The target was a universal stress protein from Chloroflexota: MFNKILVGVDGSEHALKAVRFAGELARTCNADLVIVHAYAPIPAGLGEPNLQEAISERLREADEVLQRALQEVGFTPKVVETEALEGSAADVILRVAEVRSVDLIVVGSRGLGALASLLLGSQSQEVIQRATCPVLVVR

The starting nanobody, numbered sequentially along its chain: QLQLVESGGGLVQAGGSLRLSCTASGSAFAIGWFRQGPGKEREFVAYIKVDTGKTYYADSVKGRFTISRDNAKNTLYLQMNSLKSEDTAVYYCAAARIRSYTREAVWGKGTRVTVSS

Computed backbone of the complex, before any changes:
Amino acid sequence: MFNKILVGVDGSEHALKAVRFAGELARTCNADLVIVHAYAPIPAGLGEPNLQEAISERLREADEVLQRALQEVGFTPKVVETEALEGSAADVILRVAEVRSVDLIVVGSRGLGALASLLLGSQSQEVIQRATCPVLVVR
Amino acid sequence: QLQLVESGGGLVQAGGSLRLSCTASGSAFAIGWFRQGPGKEREFVAYIKVDTGKTYYADSVKGRFTISRDNAKNTLYLQMNSLKSEDTAVYYCAAARIRSYTREAVWGKGTRVTVSS
Repeated sequence: MFNKILVGVDGSEHALKAVRFAGELARTCNADLVIVHAYAPIPAGLGEPNLQEAISERLREADEVLQRALQEVGFTPKVVETEALEGSAADVILRVAEVRSVDLIVVGSRGLGALASLLLGSQSQEVIQRATCPVLVVR
Repeated sequence: QLQLVESGGGLVQAGGSLRLSCTASGSAFAIGWFRQGPGKEREFVAYIKVDTGKTYYADSVKGRFTISRDNAKNTLYLQMNSLKSEDTAVYYCAAARIRSYTREAVWGKGTRVTVSS
């Protein structure tokens, strides 16, 4: 059914639920999986050493998020890859989905800091609106 | 280097039991069993997370198969009870290897289980 699945993560519990479900799907469908994290853009005009510090902080945070996701995804029969890219979550997810020709995008319903009363976070809504493949929202 | 050696396969009558073993040398994030029946694709059976001991099963084997691990011996077991002809397959031990930004599976050579009526 699915051959290549993308799941977006931001460190929230909703994202981790999405990772666990994507792992189950990849295991069941014998599919490849890519785990994607978007980090905040680097401020323009930074010079050294401030530029290197900003880059290092973004990458350190991304590593923590992605390592947690790799622990939560479970055992899959095919390769699990991770990517961390600069940009909004929706833009990064959609760009990687296109480049990697994924046939399913998995997202949590909400991200970090979202109110419990919200049905969908703004980034998840944007992914749903702009995606060209099926999107699965995990609540 | 992670190495996996399976044993315990054989011929068994329907309704019977069999225990598979897999000796794993090296570190793994998760370890488990997949199987491939005649003319079928390889399918998931069960796995255990090494750090938590939490177990996961395919629906087709829940309640009949039990996965366990002896940490002192680095040995993974699959106890298979109430065997059916549909359980006939080559059973593969597999481990998820931890890499910086990827996870990949390492596979054993497999052990054959045949369930006869």

Every structure and binding outcome here comes from prediction, not measurement.

Step 1, A94F+A105L, enlarged two binder alanines that rested against the target's F75. Relative to the starting design, the variant was predicted to bind far worse. No reliable bound arrangement emerged. Crowding around F75 was a plausible cause, though neither mutation could be singled out.

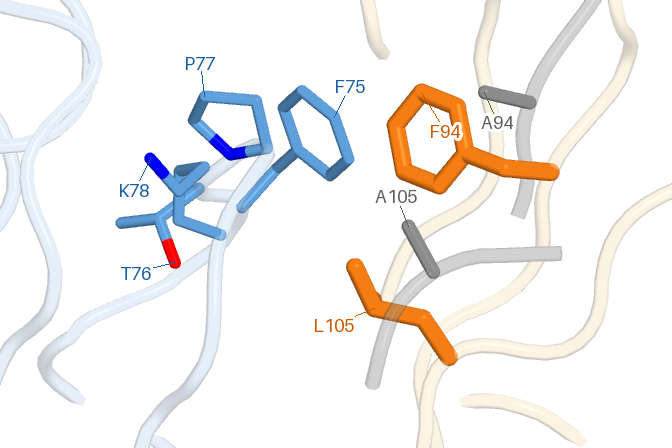
A94F+A105L near target F75, T76, P77 and K78, with old side chains gray, new ones orange and target residues blue. In every panel, a dashed line is a polar contact in that particular model; the text goes by what most predictions agree on, which may be fewer bonds.

Step 2 tried A30F+A94W, again at two alanines touching target F75. Predicted binding deteriorated sharply. The nanobody had no convincing placement, perhaps because there was too little room for the added rings.

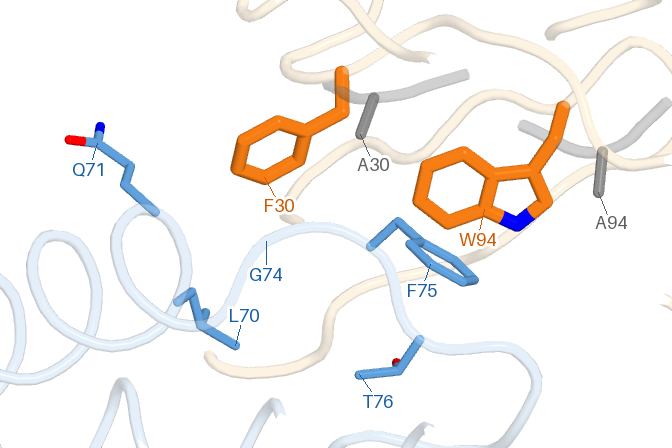
A30F+A94W near target L70, Q71, G74, F75 and T76.

Step 3, R103L, replaced an arginine that touched target L70 and V80 and hydrogen-bonded to T76 and the backbones of G74 and V80. Modelled recognition of the target improved, making this variant the incumbent, the best design so far. Leucine kept only the packing and backbone-to-backbone bond with V80. A compact hydrophobic side chain may have suited this strand better than a long, charged one.

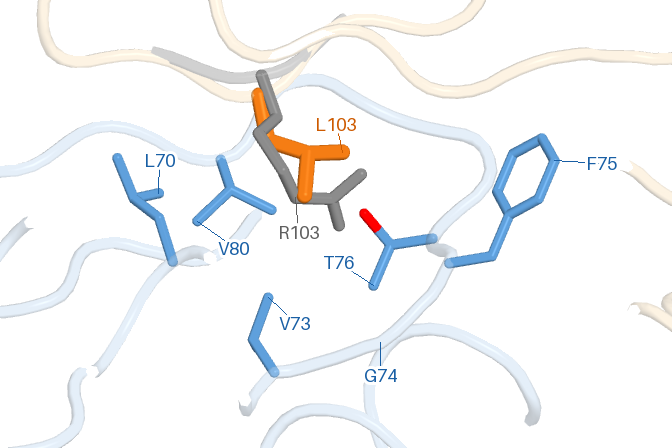
R103L among target L70, G74, T76 and V80.

Step 4 was I98W, at an isoleucine lying against L70 and Q71 on the target's helix. The mutation was predicted to make the nanobody bind much worse. No dependable complex formed, suggesting that tryptophan was too bulky there.

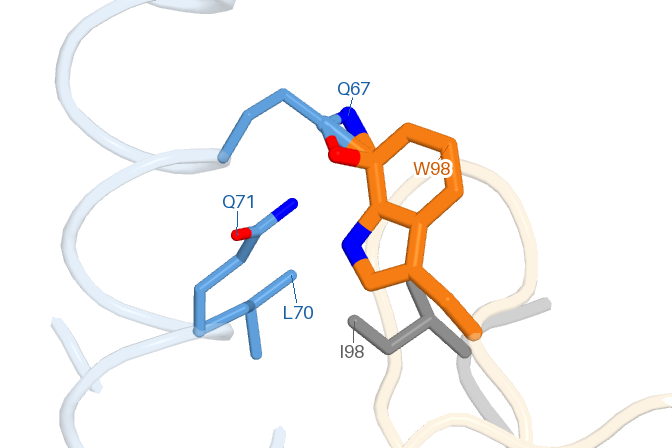
I98W beside target Q67, L70 and Q71.

Step 5, A94M+L103I, changed an alanine touching target F75 and the leucine paired with target V80. The calculations indicated that this strongly disfavored complex formation. Without a credible structure, this step could not separate the two mutations' effects.

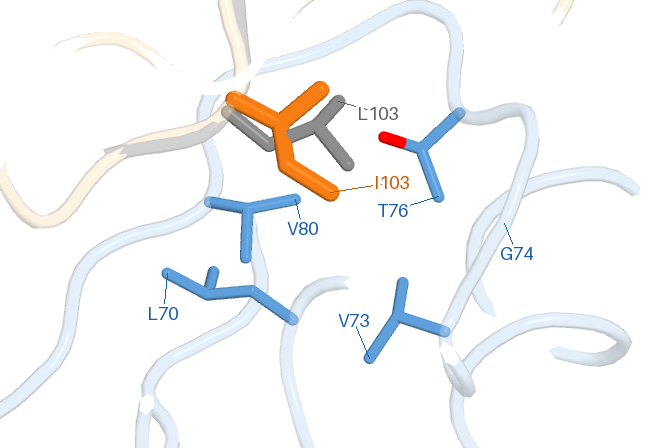
The L103I mutation near target L70, G74, T76 and V80.

Step 6, K49G, removed a lysine that hydrogen-bonded to the backbone of target Q71. Compared with the incumbent, the variant was expected to bind far worse. Its position on the target became uncertain. Losing the bond, or gaining glycine's flexibility, could have been responsible.

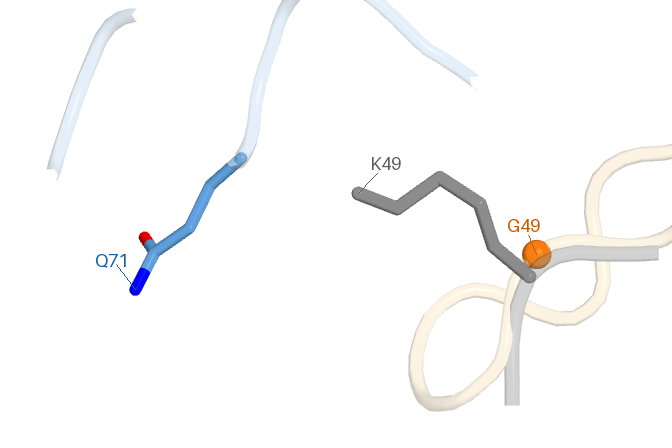
K49G laid onto the earlier design's pose, beside target Q71.

Step 7 introduced G32Q at a glycine that only grazed target F75. Computed binding fell steeply, and no clear docking arrangement remained. The absence of a side chain had probably left space that F75 needed.

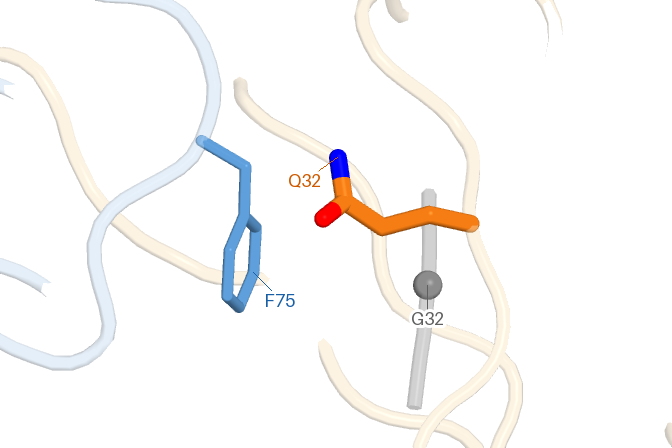
G32Q beside target F75.

Step 8, A94Y+I98L, altered the alanine against target F75 and the isoleucine against target L70 and Q71. Predicted recognition was much poorer than in the incumbent, with no trustworthy pose. Every variant enlarging binder A94 had now fared this way, hinting at tight space, although each carried a second mutation.

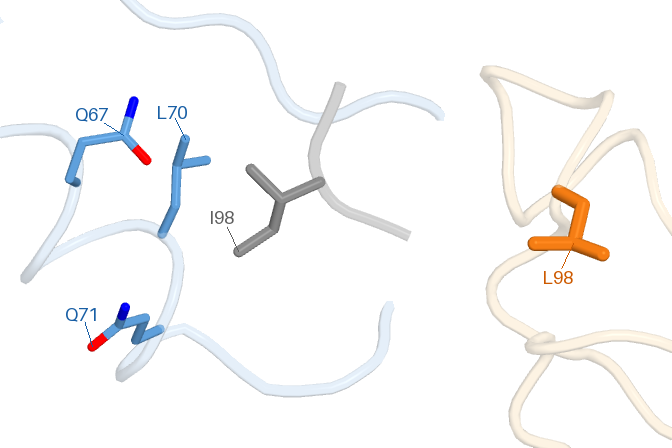
I98L laid onto the earlier design's pose, near target Q67, L70 and Q71.

Step 9 tested L103I alone, at the leucine contacting target V80. The mutation made predicted binding worse. Isoleucine retained the V80 interactions and also reached target L70, so the contacts did not explain the decline. The loss was milder than in step 5, suggesting that A94M had added harm of its own.

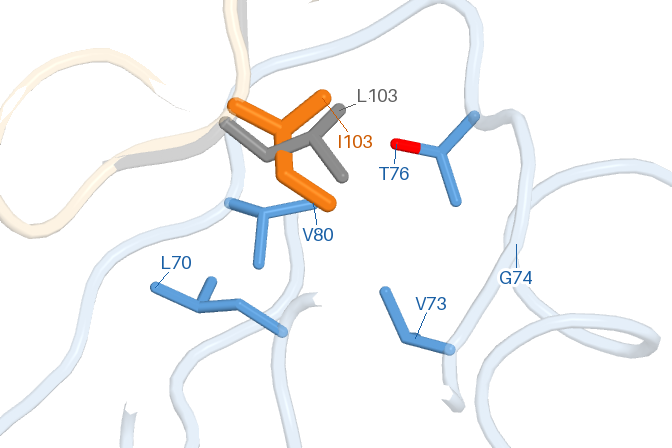
L103I among target L70, G74, T76 and V80.

Step 10, F29Y, added a hydroxyl to a ring that leaned on target Q71. The calculations indicated that it favored complex formation, and it joined R103L in the incumbent. Tyrosine packed against target Q71 and G74 and hydrogen-bonded to the backbones of L70, Q71 and G74. Its hydroxyl likely satisfied backbone groups left exposed where the helix ended.

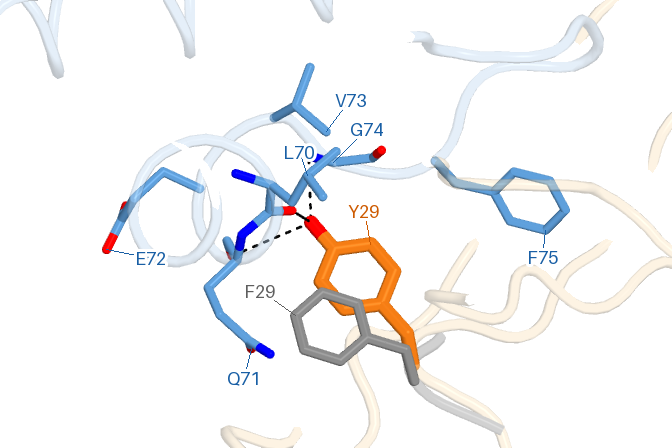
F29Y beside target residues L70 through F75.

Step 11 was R99S+Y101L. Binder R99 had no consistent target contact, while Y101 hydrogen-bonded to target D63 and, through its backbone, to T82. The pair was predicted to bind better than the incumbent and was carried forward.

Leucine settled against target L66, Q67 and L70 and kept a backbone bond to T82. The D63 bond and backbone pairing with T82 disappeared, as did contacts from binder S100 to target Q67 and binder T102 to target E81. Hydrophobic packing on the helix may have outweighed those losses, but R99S could also have contributed.

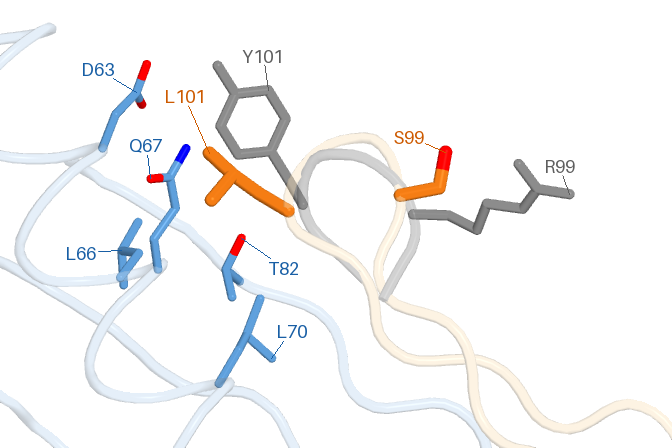
R99S+Y101L with target D63, L66, Q67, L70 and T82.

Step 12, A105P, replaced an alanine touching target F75. Predicted binding was essentially unchanged, so the incumbent stayed. Proline lay against target P77, K78 and V79 instead, apparently trading one patch of loop for a comparable one.

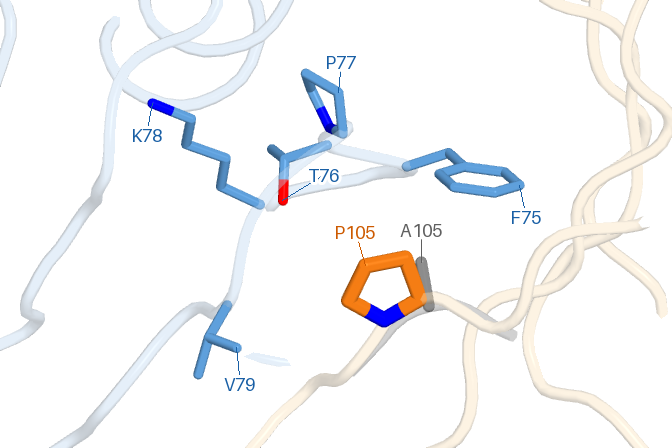
A105P beside target residues F75 through V79.

Step 13 made A30T, at another alanine against target F75. Modelled recognition was far poorer than in the incumbent. Threonine still touched F75 and binder I98 gained contact with target Q71, but binder Y29 lost its bonds to target L70 and G74 and its packing against G74. The branched side chain may have nudged the neighboring tyrosine out of place.

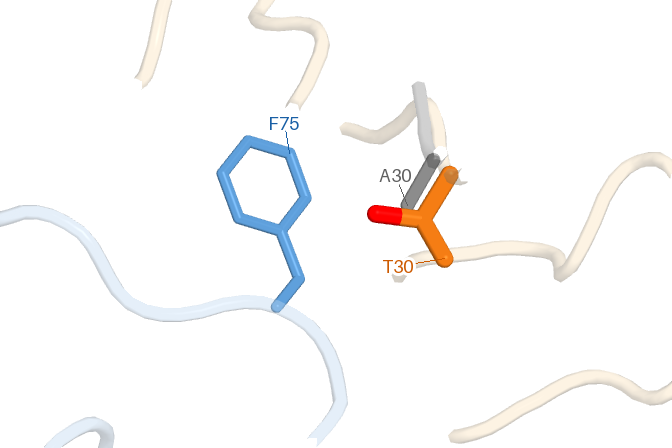
A30T beside target F75.

Step 14, A30T+R97Q, combined that mutation beside target F75 with one at an arginine lacking any steady target contact. Together they were predicted to make binding much worse. Threonine now only brushed F75, while the same Y29 losses and I98 gain recurred. Given step 13, A30T was the likely cause, and R97Q offered no rescue.

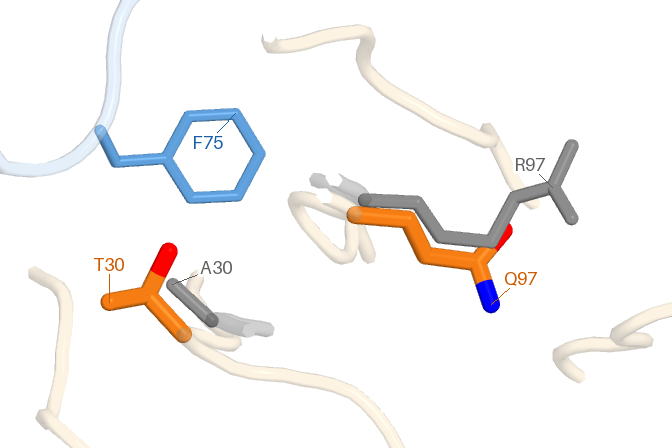
A30T+R97Q with target F75.

Step 15, I31M, changed an isoleucine that scarcely reached target F75. The calculations indicated that it disfavored complex formation. Methionine's contact was equally marginal, so the interface offered no clear explanation.

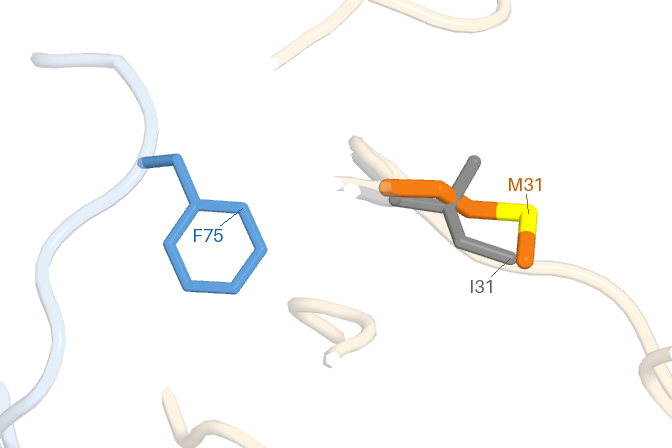
I31M beside target F75.

The best design overall carried F29Y+R99S+Y101L+L103's original substitution, R103L, and was predicted to bind far better than the start, with a confidently modelled interface.

Its sequence: QLQLVESGGGLVQAGGSLRLSCTASGSAYAIGWFRQGPGKEREFVAYIKVDTGKTYYADSVKGRFTISRDNAKNTLYLQMNSLKSEDTAVYYCAAARISSLTLEAVWGKGTRVTVSS

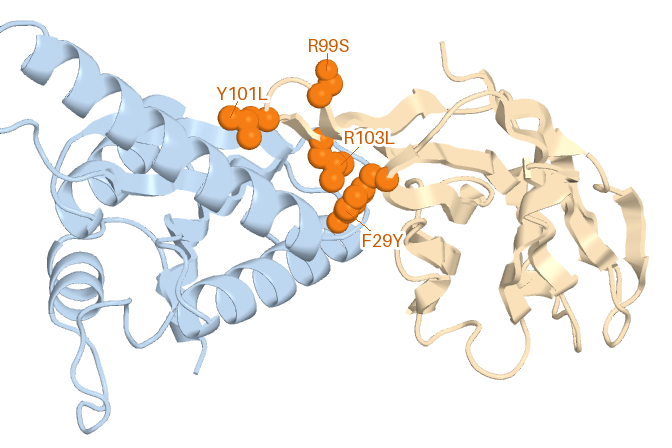
The final complex, with the target pale blue, the binder pale orange and side chains differing from the start as orange spheres.

The predictions favored a binder that left room for target F75. Small residues at binder A30, G32, A94 and A96 surrounded that ring, while the binder's aromatic F34, F44, Y47 and W107 covered target R27, F75 and P77 between them. At the end of the target's helix, they favored side chains able to hydrogen-bond to backbone: tyrosine at binder position 29 and lysine at 49. Aliphatic residues suited the rest, with binder I98 and L101 against the helix and L103 against target V80, backed by backbone bonds to the strand.

The changes to avoid, by these predictions, were extra bulk at binder positions 30, 32 and probably 94, glycine at 49, tryptophan at 98, and even the conservative I31M and L103I.